The starting design is a 69-residue helical minibinder directed at a DUF1364 domain-containing protein from Burkholderiaceae. Its third and fourth helices form most of the interface, resting on a target helix and the neighbouring loops.

Target sequence: MTARISGLGIPKALTYRNKRIRESARDEECLVRLPGICMHGTAATIWSHYRGSAGGKGGALKSDDLCGAYACTACDAAYDGQQPPPAGMTYADVVAAWHEGHIRSIVRLHAKGVI

Starting sequence: MLDDLFEKSYEYAKKTGGNISEEVMEEMKSLIDKGDEEALVRLKKEKGISLEDYNFFLRALVEEREKRQ

A model of the two together, with the target as the first chain:
């Protein structure tokens, strides 16, 4: 048996890259919105990449550019493990909030015509 | 025009993404077209759609659009 099912493969490129996505965070609100630490507003929003094996080769490698979210630098830092989760949340809760932010962000990118 | 592009991406994702039913993909297409972010968050959670399957669908949509530039 081959190592993969032919109808289930990821499109030919191993990692999707799109500079327009990475540069699109200007003037966007944070869509991760961790309670108590989210900066809110638009001044500090970046394109936060997925951190996990499904999106890339570990923490030092960039994930696929579709696998990201509009996050303020504080929410990104919590997801990155650089600051503790909000009071009353586990890290798993932070990851779940990031995943929801990712879903919102993709809809936003589509509405803006970036993708 | 947008509907045509989305339908082609839907068929591509069905071939490559694996686990999302046709019904759910149609609903996701509708919510993306409407721009209804919170409804899509709820749908993904309620249907238990994995991030991987969601991203395969999105990857297919984006690549099909890029081929049409």
């Amino acid at each position: 048996m081959t190592a993969r099912i032919s109808g289930l493969g990821i499109p030919k490129a191993l990692t999707y890259r799109n500079k327009r996505i990475r540069e699109s965070a200007r003037d966007e609100e944070c869509l991760v919105r961790l309670p108590g630490i989210c900066m809110h507003g638009t001044a500090a929003t970046i394109w936060s990449h997925y951190r996990g094996s499904a999106g890339g080769k570990g923490g030092a490698l960039k994930s696929d550019d579709l696998c990201g979210a509009y996050a303020c630098t504080a929410c990104d830092a919590a997801y990155d493990g650089q600051q503790p989760p909000p009071a009353g949340m586990t890290y798993a809760d932070v990851v779940a909030a990031w995943h929801e932010g990712h879903i919102r962000s993709i809809v936003r990118l589509h509405a803006k015509g970036v993708i | 025009m947008l509907d045509d592009l989305f339908e082609k991406s839907y068929e591509y994702a069905k071939k490559t993404g694996g686990n999302i039913s046709e019904e759910v993909m149609e609903e996701m297409k509708s919510l993306i077209d409407k721009g209804d972010e919170e409804a899509l968050v709820r749908l993904k959670k309620e249907k238990g759609i994995s991030l991987e399957d969601y991203n395969f669908f999105l990857r297919a949509l984006v690549e099909e659009r890029e081929k049409r530039q």

In the third helix, binder Leu40, Val41 and Lys44 cover target Ile103, while Glu37, Glu38 and Lys45 form salt bridges. The fourth helix runs from target His99 and His102 to the loops carrying Tyr16, Asp64 and Leu66. All structures and changes in binding described here are computed, and none has been confirmed by measurement. Substitutions always refer to the binder, and each design is compared with the reference, the best design up to that point.

With p.Thr16Val and p.Ile32Leu, the predicted binding verdict is steady. Leu32 keeps the contact of isoleucine with target His110 and adds Val107, while Val16 only grazes target Arg4. These conservative exchanges appear tolerated, but the starting design remains the reference.

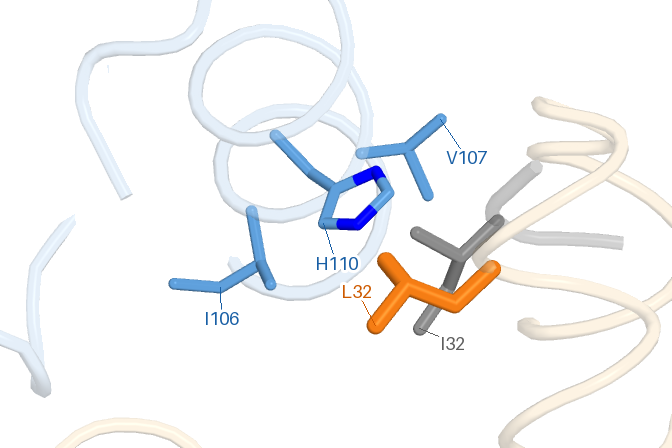
Close-up of p.Ile32Leu near target Ile106, Val107 and His110, with the old side chain gray, the new one orange and target residues blue. The close-ups each come from a single predicted structure, whose polar contacts are dashed; the text counts only contacts that most of the models share.

If the binder is given p.Lys44Arg and p.Arg59Ser, it is predicted to bind worse. Arg44 gives up the packing of lysine on target Ile103. Arg59 had reached the target's Ala13 backbone, Tyr16, Leu66 and Asp64, whereas the short serine hydrogen-bonds to target His102 in a shifted pose. Either loss could be responsible, and both substitutions are discarded.

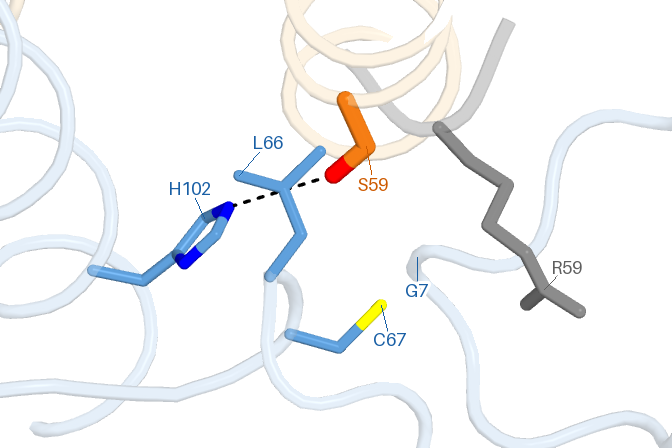
p.Arg59Ser with target Leu66, Cys67 and His102, the old binder superimposed on the new pose.

Computed against the reference, p.Glu37Tyr with p.Leu51Glu is strongly negative for binding. Tyr37 still lies on target Arg104 and Val107 but cannot keep the salt bridge to Arg108. Glu51 abandons the target's Tyr50, His99 and His102, and the pose moves. A carboxylate is costly to bury and probably suits this ring-lined site poorly. Neither is kept.

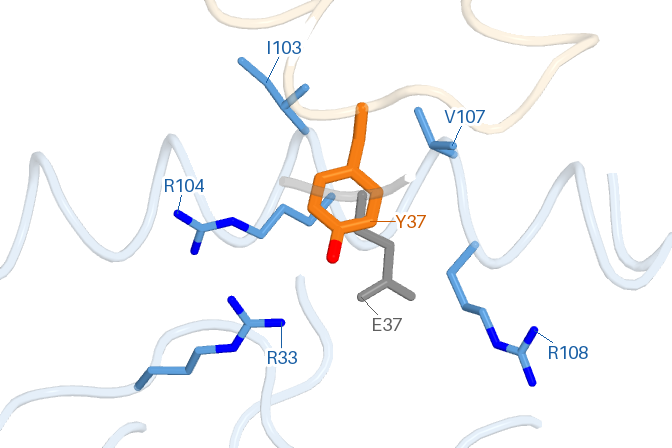
p.Glu37Tyr beside target Arg104, Val107 and Arg108.

The pair p.Leu51Gln and p.Arg59Ile seems to diminish modelled affinity. Gln51 touches target His99 and hydrogen-bonds to His102 but leaves Tyr50. Ile59 merely brushes the target's Leu61, Asp64 and Leu66, plausibly because it lacks the reach and charge of arginine. The pose shifts again, and the reference stands.

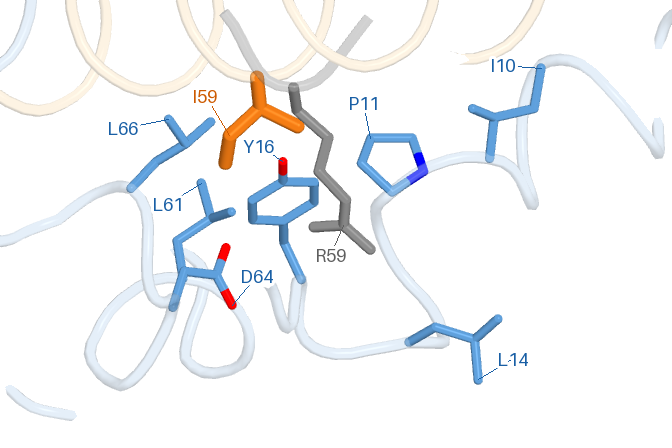
p.Arg59Ile among target Tyr16, Leu61, Asp64 and Leu66.

For p.Lys45Arg and p.Arg65Val, the computed verdict is essentially unchanged binding. Arg45 preserves the salt bridge to target Glu100 and adds packing, but approaches the like charge of target Arg104, so the effects may cancel. Position 65 has no lasting contact before or after. The pose shifts, and neither substitution is retained.

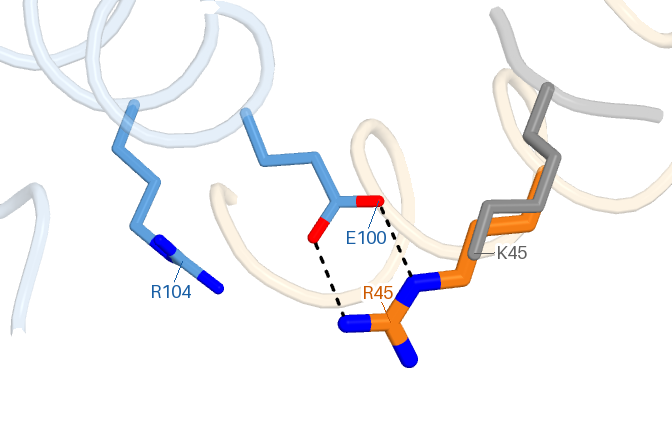
p.Lys45Arg with target Glu100 and Arg104.

Given p.Leu51Phe and p.Asn55Arg, the binder is expected to bind better. Phe51 keeps the contacts of leucine with target Tyr50, His99 and His102 and extends to Cys67. Arg55 trades the asparagine's Cys67 contact and His102 hydrogen bond for packing on target Ile10 and Leu61 and a salt bridge to Asp64. A broader ring and a longer, positive side chain could both contribute. This design becomes the reference.

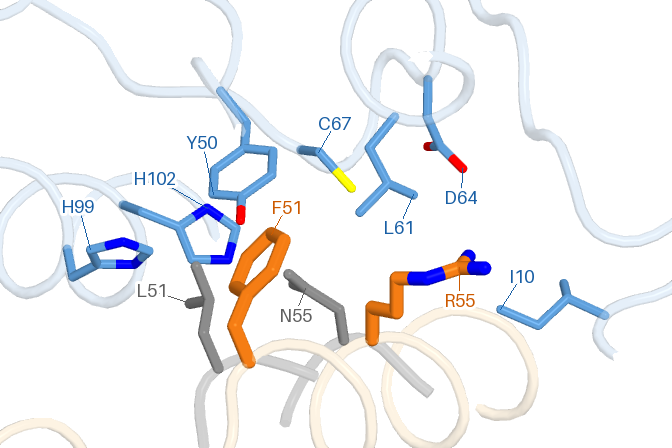
p.Leu51Phe and p.Asn55Arg among target Tyr50, Leu61, Asp64, Cys67, His99 and His102.

Relative to this reference, the computed outcome of p.Asp33Met with p.Arg59Val is negative for binding. Position 33 only skims target His110 in either form. Arg59, which here hydrogen-bonds to the target's Leu14 backbone and lies on Leu14, Tyr16 and Leu66, gives way to a valine touching Leu66 alone. That shortening is the likelier cause, and the pair is dropped.

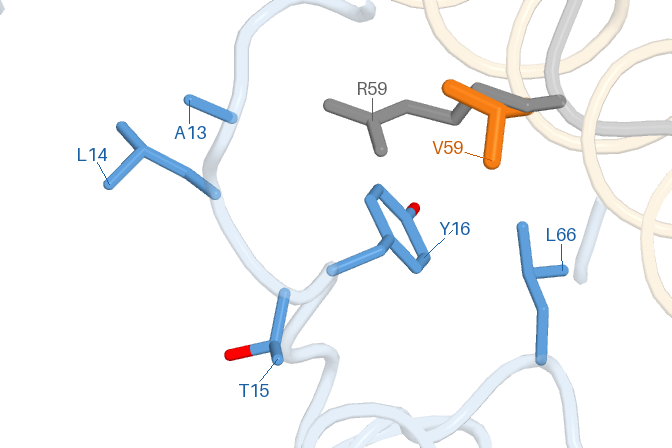
p.Arg59Val near target Leu14, Tyr16 and Leu66.

Together, p.Glu52Val and p.Arg65His seem to enhance predicted affinity. Val52 meets target Ala54, where glutamate had no stable partner. His65 stays on target Ile115 but releases His110, which now hydrogen-bonds to binder Asp33 instead of Arg65. Binder Arg55 also gains a hydrogen bond to the target's Leu14 backbone. The added nonpolar contact may help, although the credit cannot be divided. Both substitutions enter the reference.

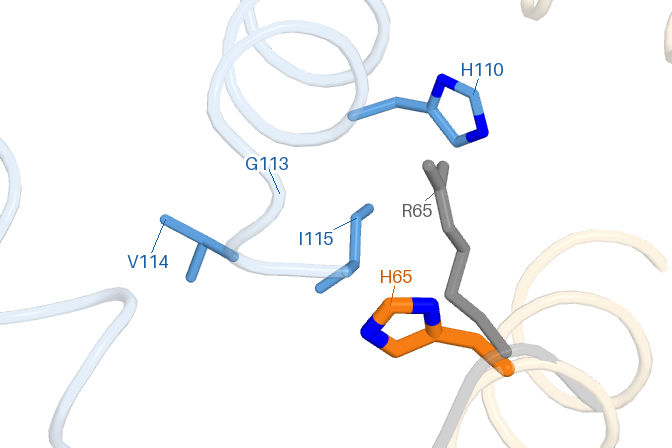
p.Arg65His beside target His110, Val114 and Ile115.

The predicted verdict on p.Thr16Leu and p.Met25Phe is worsened binding. Neither position engages the target before or after, so direct contacts do not explain the result, although the hydrogen bond from binder Asp33 to target His110 disappears. The reference is unchanged.

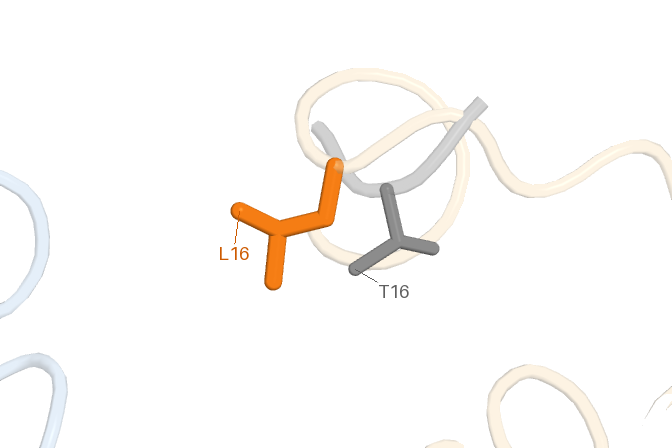
p.Thr16Leu, with no target residue close enough to be drawn.

If p.Thr16Leu is instead paired with p.Val41Ile, predicted binding is about the same. Leu16 just reaches target Lys57, and Ile41 covers target Glu100 and Ile103 as valine did. Because Leu16 is tolerated here, Phe25 is the more probable cause of the preceding decline. Neither substitution is carried forward.

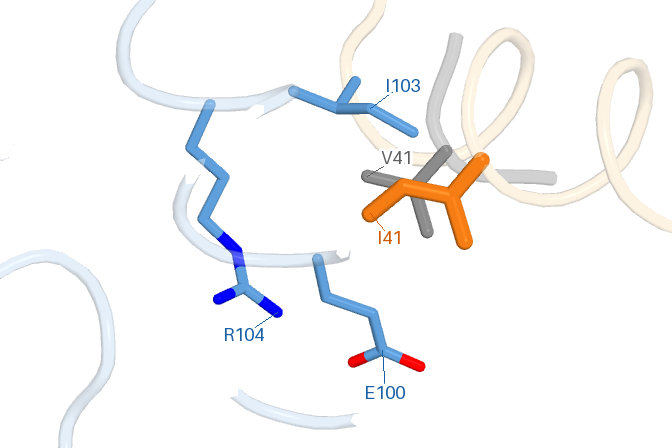
p.Val41Ile against target Glu100, Ile103 and Arg104.

Computed against the reference, p.Lys15Ala with p.Lys44Tyr is unfavorable for binding. Ala15 gains a contact with target Leu8, and Tyr44 rests on target Ile103 as lysine did. These contacts offer no clear explanation, though the loss of positive charge near target Glu100 might matter. Both lysines stay.

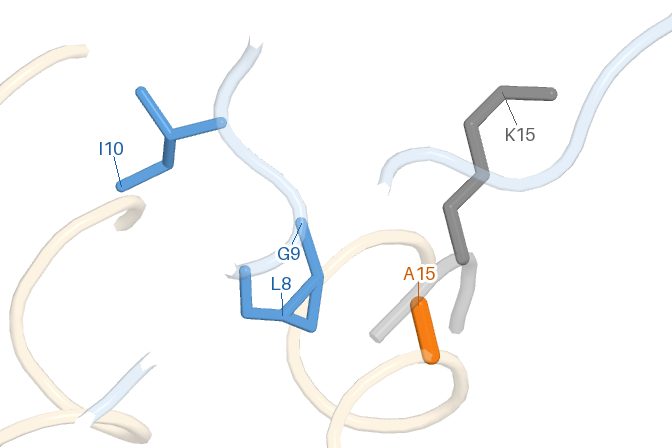
p.Lys15Ala near target Leu8, Gly9 and Ile10.

Combining p.Lys45Tyr and p.Glu63Arg seems to diminish predicted affinity sharply. Tyr45 packs against target Glu100 and hydrogen-bonds to it, but the salt bridge is gone. Position 63 remains out of contact, and binder Arg55 loses its bond to the target's Leu14 backbone. Since arginine was tolerated at position 45, positive charge may be what counts there, although the charge reversal at 63 could also contribute. The design is set aside.

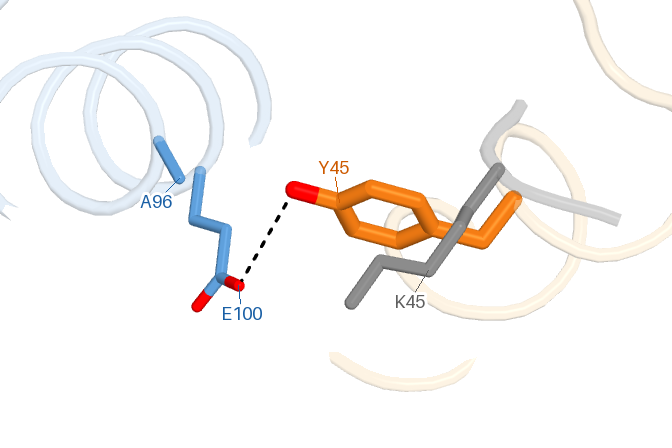
p.Lys45Tyr with target Ala96 and Glu100.

For p.Asp33Asn and p.Arg55Ala, the modelled verdict is greatly worsened binding. Asn33 preserves the hydrogen bond to target His110. Ala55 loses the bonds to the target's Asp64 and Leu14 backbone and scarcely reaches Leu61 and Cys67. Removal of the arginine is thus the probable cause, even though binder Arg59 takes over the salt bridge. The reference stands.

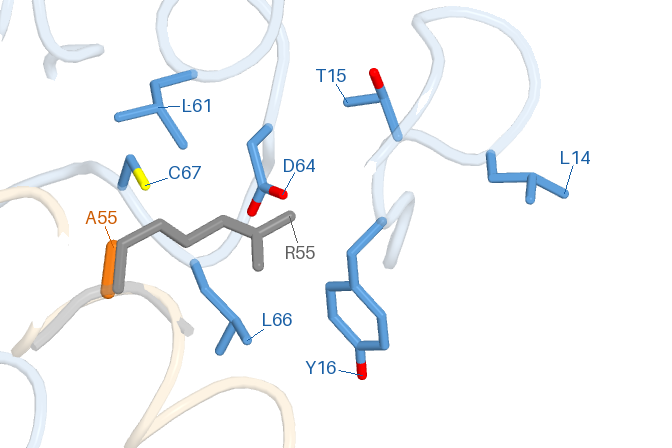
p.Arg55Ala among target Leu14, Leu61, Asp64 and Cys67.

A binder given p.Asp3Gln and p.Phe51His is expected to bind much as before. Position 3 stays off the interface. His51 retains target His99 but loses Tyr50, Leu61, Cys67 and His102, a retreat at odds with the level outcome. The full spread of phenylalanine contacts may therefore be dispensable, but Phe51 remains in the reference.

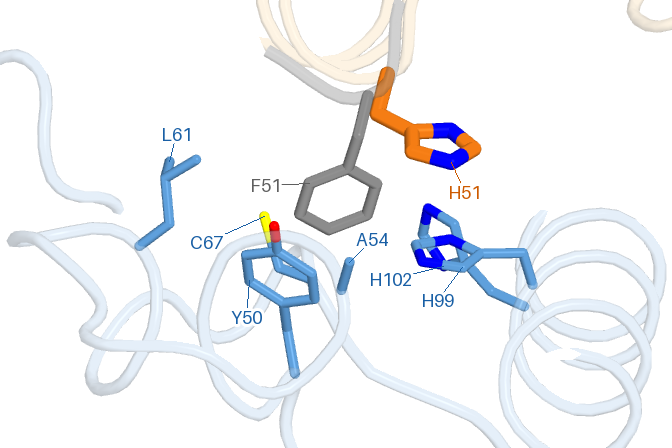
p.Phe51His with target Tyr50, Leu61, Cys67, His99 and His102.

Compared with the reference, p.Arg59Tyr with p.Glu66Val is computed to be strongly negative for binding. Tyr59 leaves target Tyr16, packs on Ile10, Leu14 and Leu66, and hydrogen-bonds to Asp64. Binder Arg55 meanwhile loses its bonds to target Asp64 and Leu14, perhaps displaced by the ring. Val66 touches target Tyr16 but cannot hydrogen-bond to it as glutamate did. The new packing apparently fails to repay these polar losses, and neither is kept.

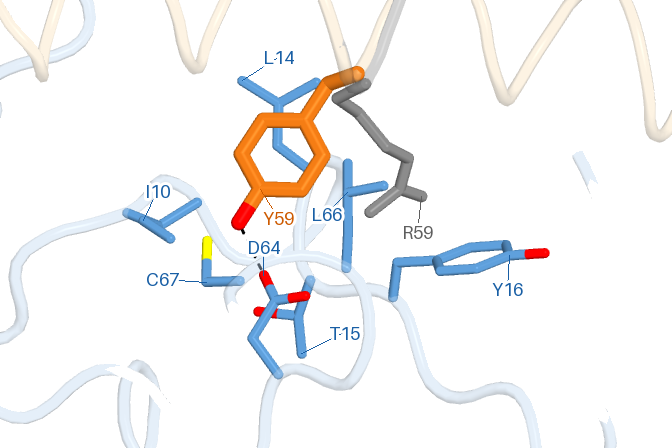
p.Arg59Tyr among target Ile10, Leu14, Tyr16, Asp64 and Leu66.

Introducing p.Val52Glu and p.Phe56Glu seems to lower modelled affinity. Val52 had touched target Ala54, and Phe56 target Ile10 and Leu14, whereas neither glutamate finds a lasting partner. Negative charge is probably a poor match for these nonpolar residues, and the pair is discarded.

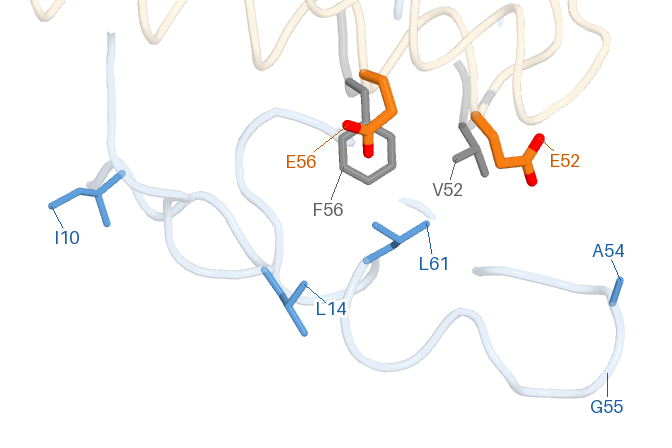
p.Val52Glu and p.Phe56Glu near target Ile10, Leu14 and Ala54.

With p.Asp4Glu and p.Phe56Asn, the predicted verdict is steady. Position 4 makes no lasting contact, and Asn56 leaves target Leu14 and only grazes Ile10. The ring therefore seems unnecessary, suggesting that the preceding decline came from added charge or the loss of Val52. The reference is retained.

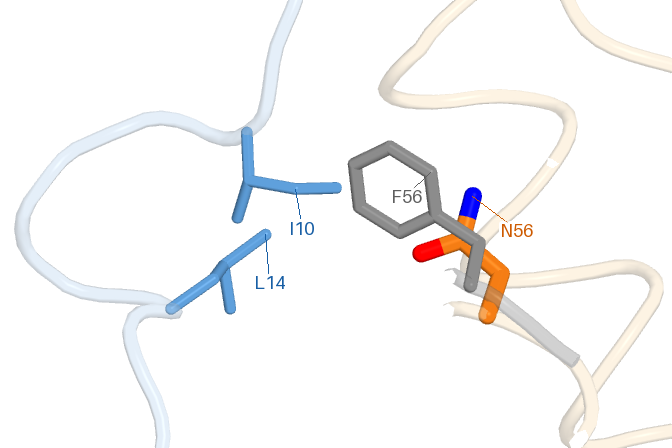
p.Phe56Asn beside target Ile10 and Leu14.

If the binder receives p.Phe56Lys and p.Leu58Thr, it is predicted to bind better. Lys56 releases target Leu14 but keeps Ile10, and the smaller Thr58 rests on target Ile106 as leucine did. Binder Val52 moves from target Ala54 to Leu8, binder Leu40 gains target Val107, and binder Glu38 forms a salt bridge with target Arg33. A subtle reseating may explain the gain, which cannot be assigned to either substitution alone. Both are adopted.

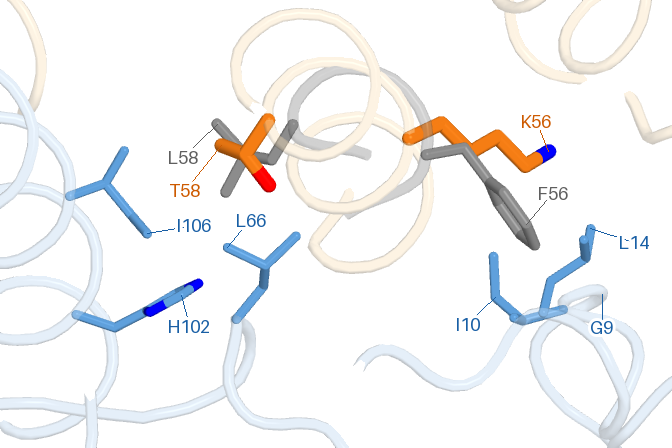
p.Phe56Lys and p.Leu58Thr with target Ile10, Leu14 and Ile106.

This design is the best overall, with a confidently modelled interface and far better predicted binding than the start. It carries p.Leu51Phe, p.Glu52Val, p.Asn55Arg, p.Phe56Lys, p.Leu58Thr and p.Arg65His, all in the fourth helix.

Final sequence: MLDDLFEKSYEYAKKTGGNISEEVMEEMKSLIDKGDEEALVRLKKEKGISFVDYRKFTRALVEEHEKRQ

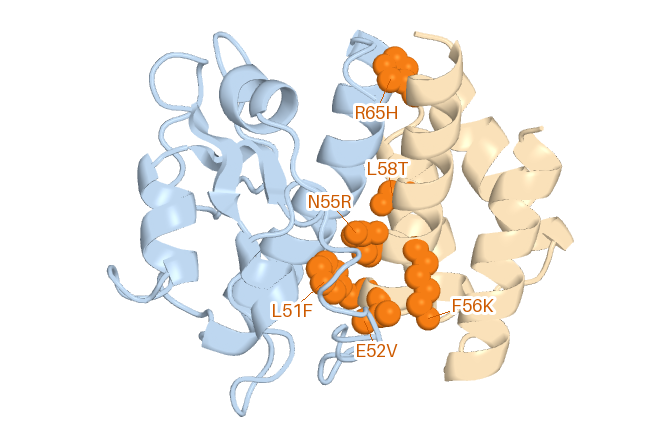
The final complex, with the target pale blue, the binder pale orange and side chains differing from the start as orange spheres.

The predictions favor a binder whose fourth helix presents long, positive side chains to the target's loops: Arg55 for Asp64 and the Leu14 backbone, and Arg59 for Tyr16 and Leu66. They also favor a ring at binder position 51 near target His99, valine at 52, lysine at 56 and threonine at 58. Further along, binder Val62 and His65 cover target Ile115, and Glu66 hydrogen-bonds to target Tyr16. The third helix supplies aliphatic packing on target Ile103 through Leu40, Val41 and Lys44, flanked by acids at 37 and 38 for the target's arginines and a positive charge at 45 for its Glu100.

Because substitutions came in pairs, the warnings are inferences. The predictions argue against shortening Arg55, replacing Arg59 or Lys44, removing the charge at 37 or 45, and placing acids at binder positions 51, 52 or 56, which face nonpolar or aromatic parts of the target.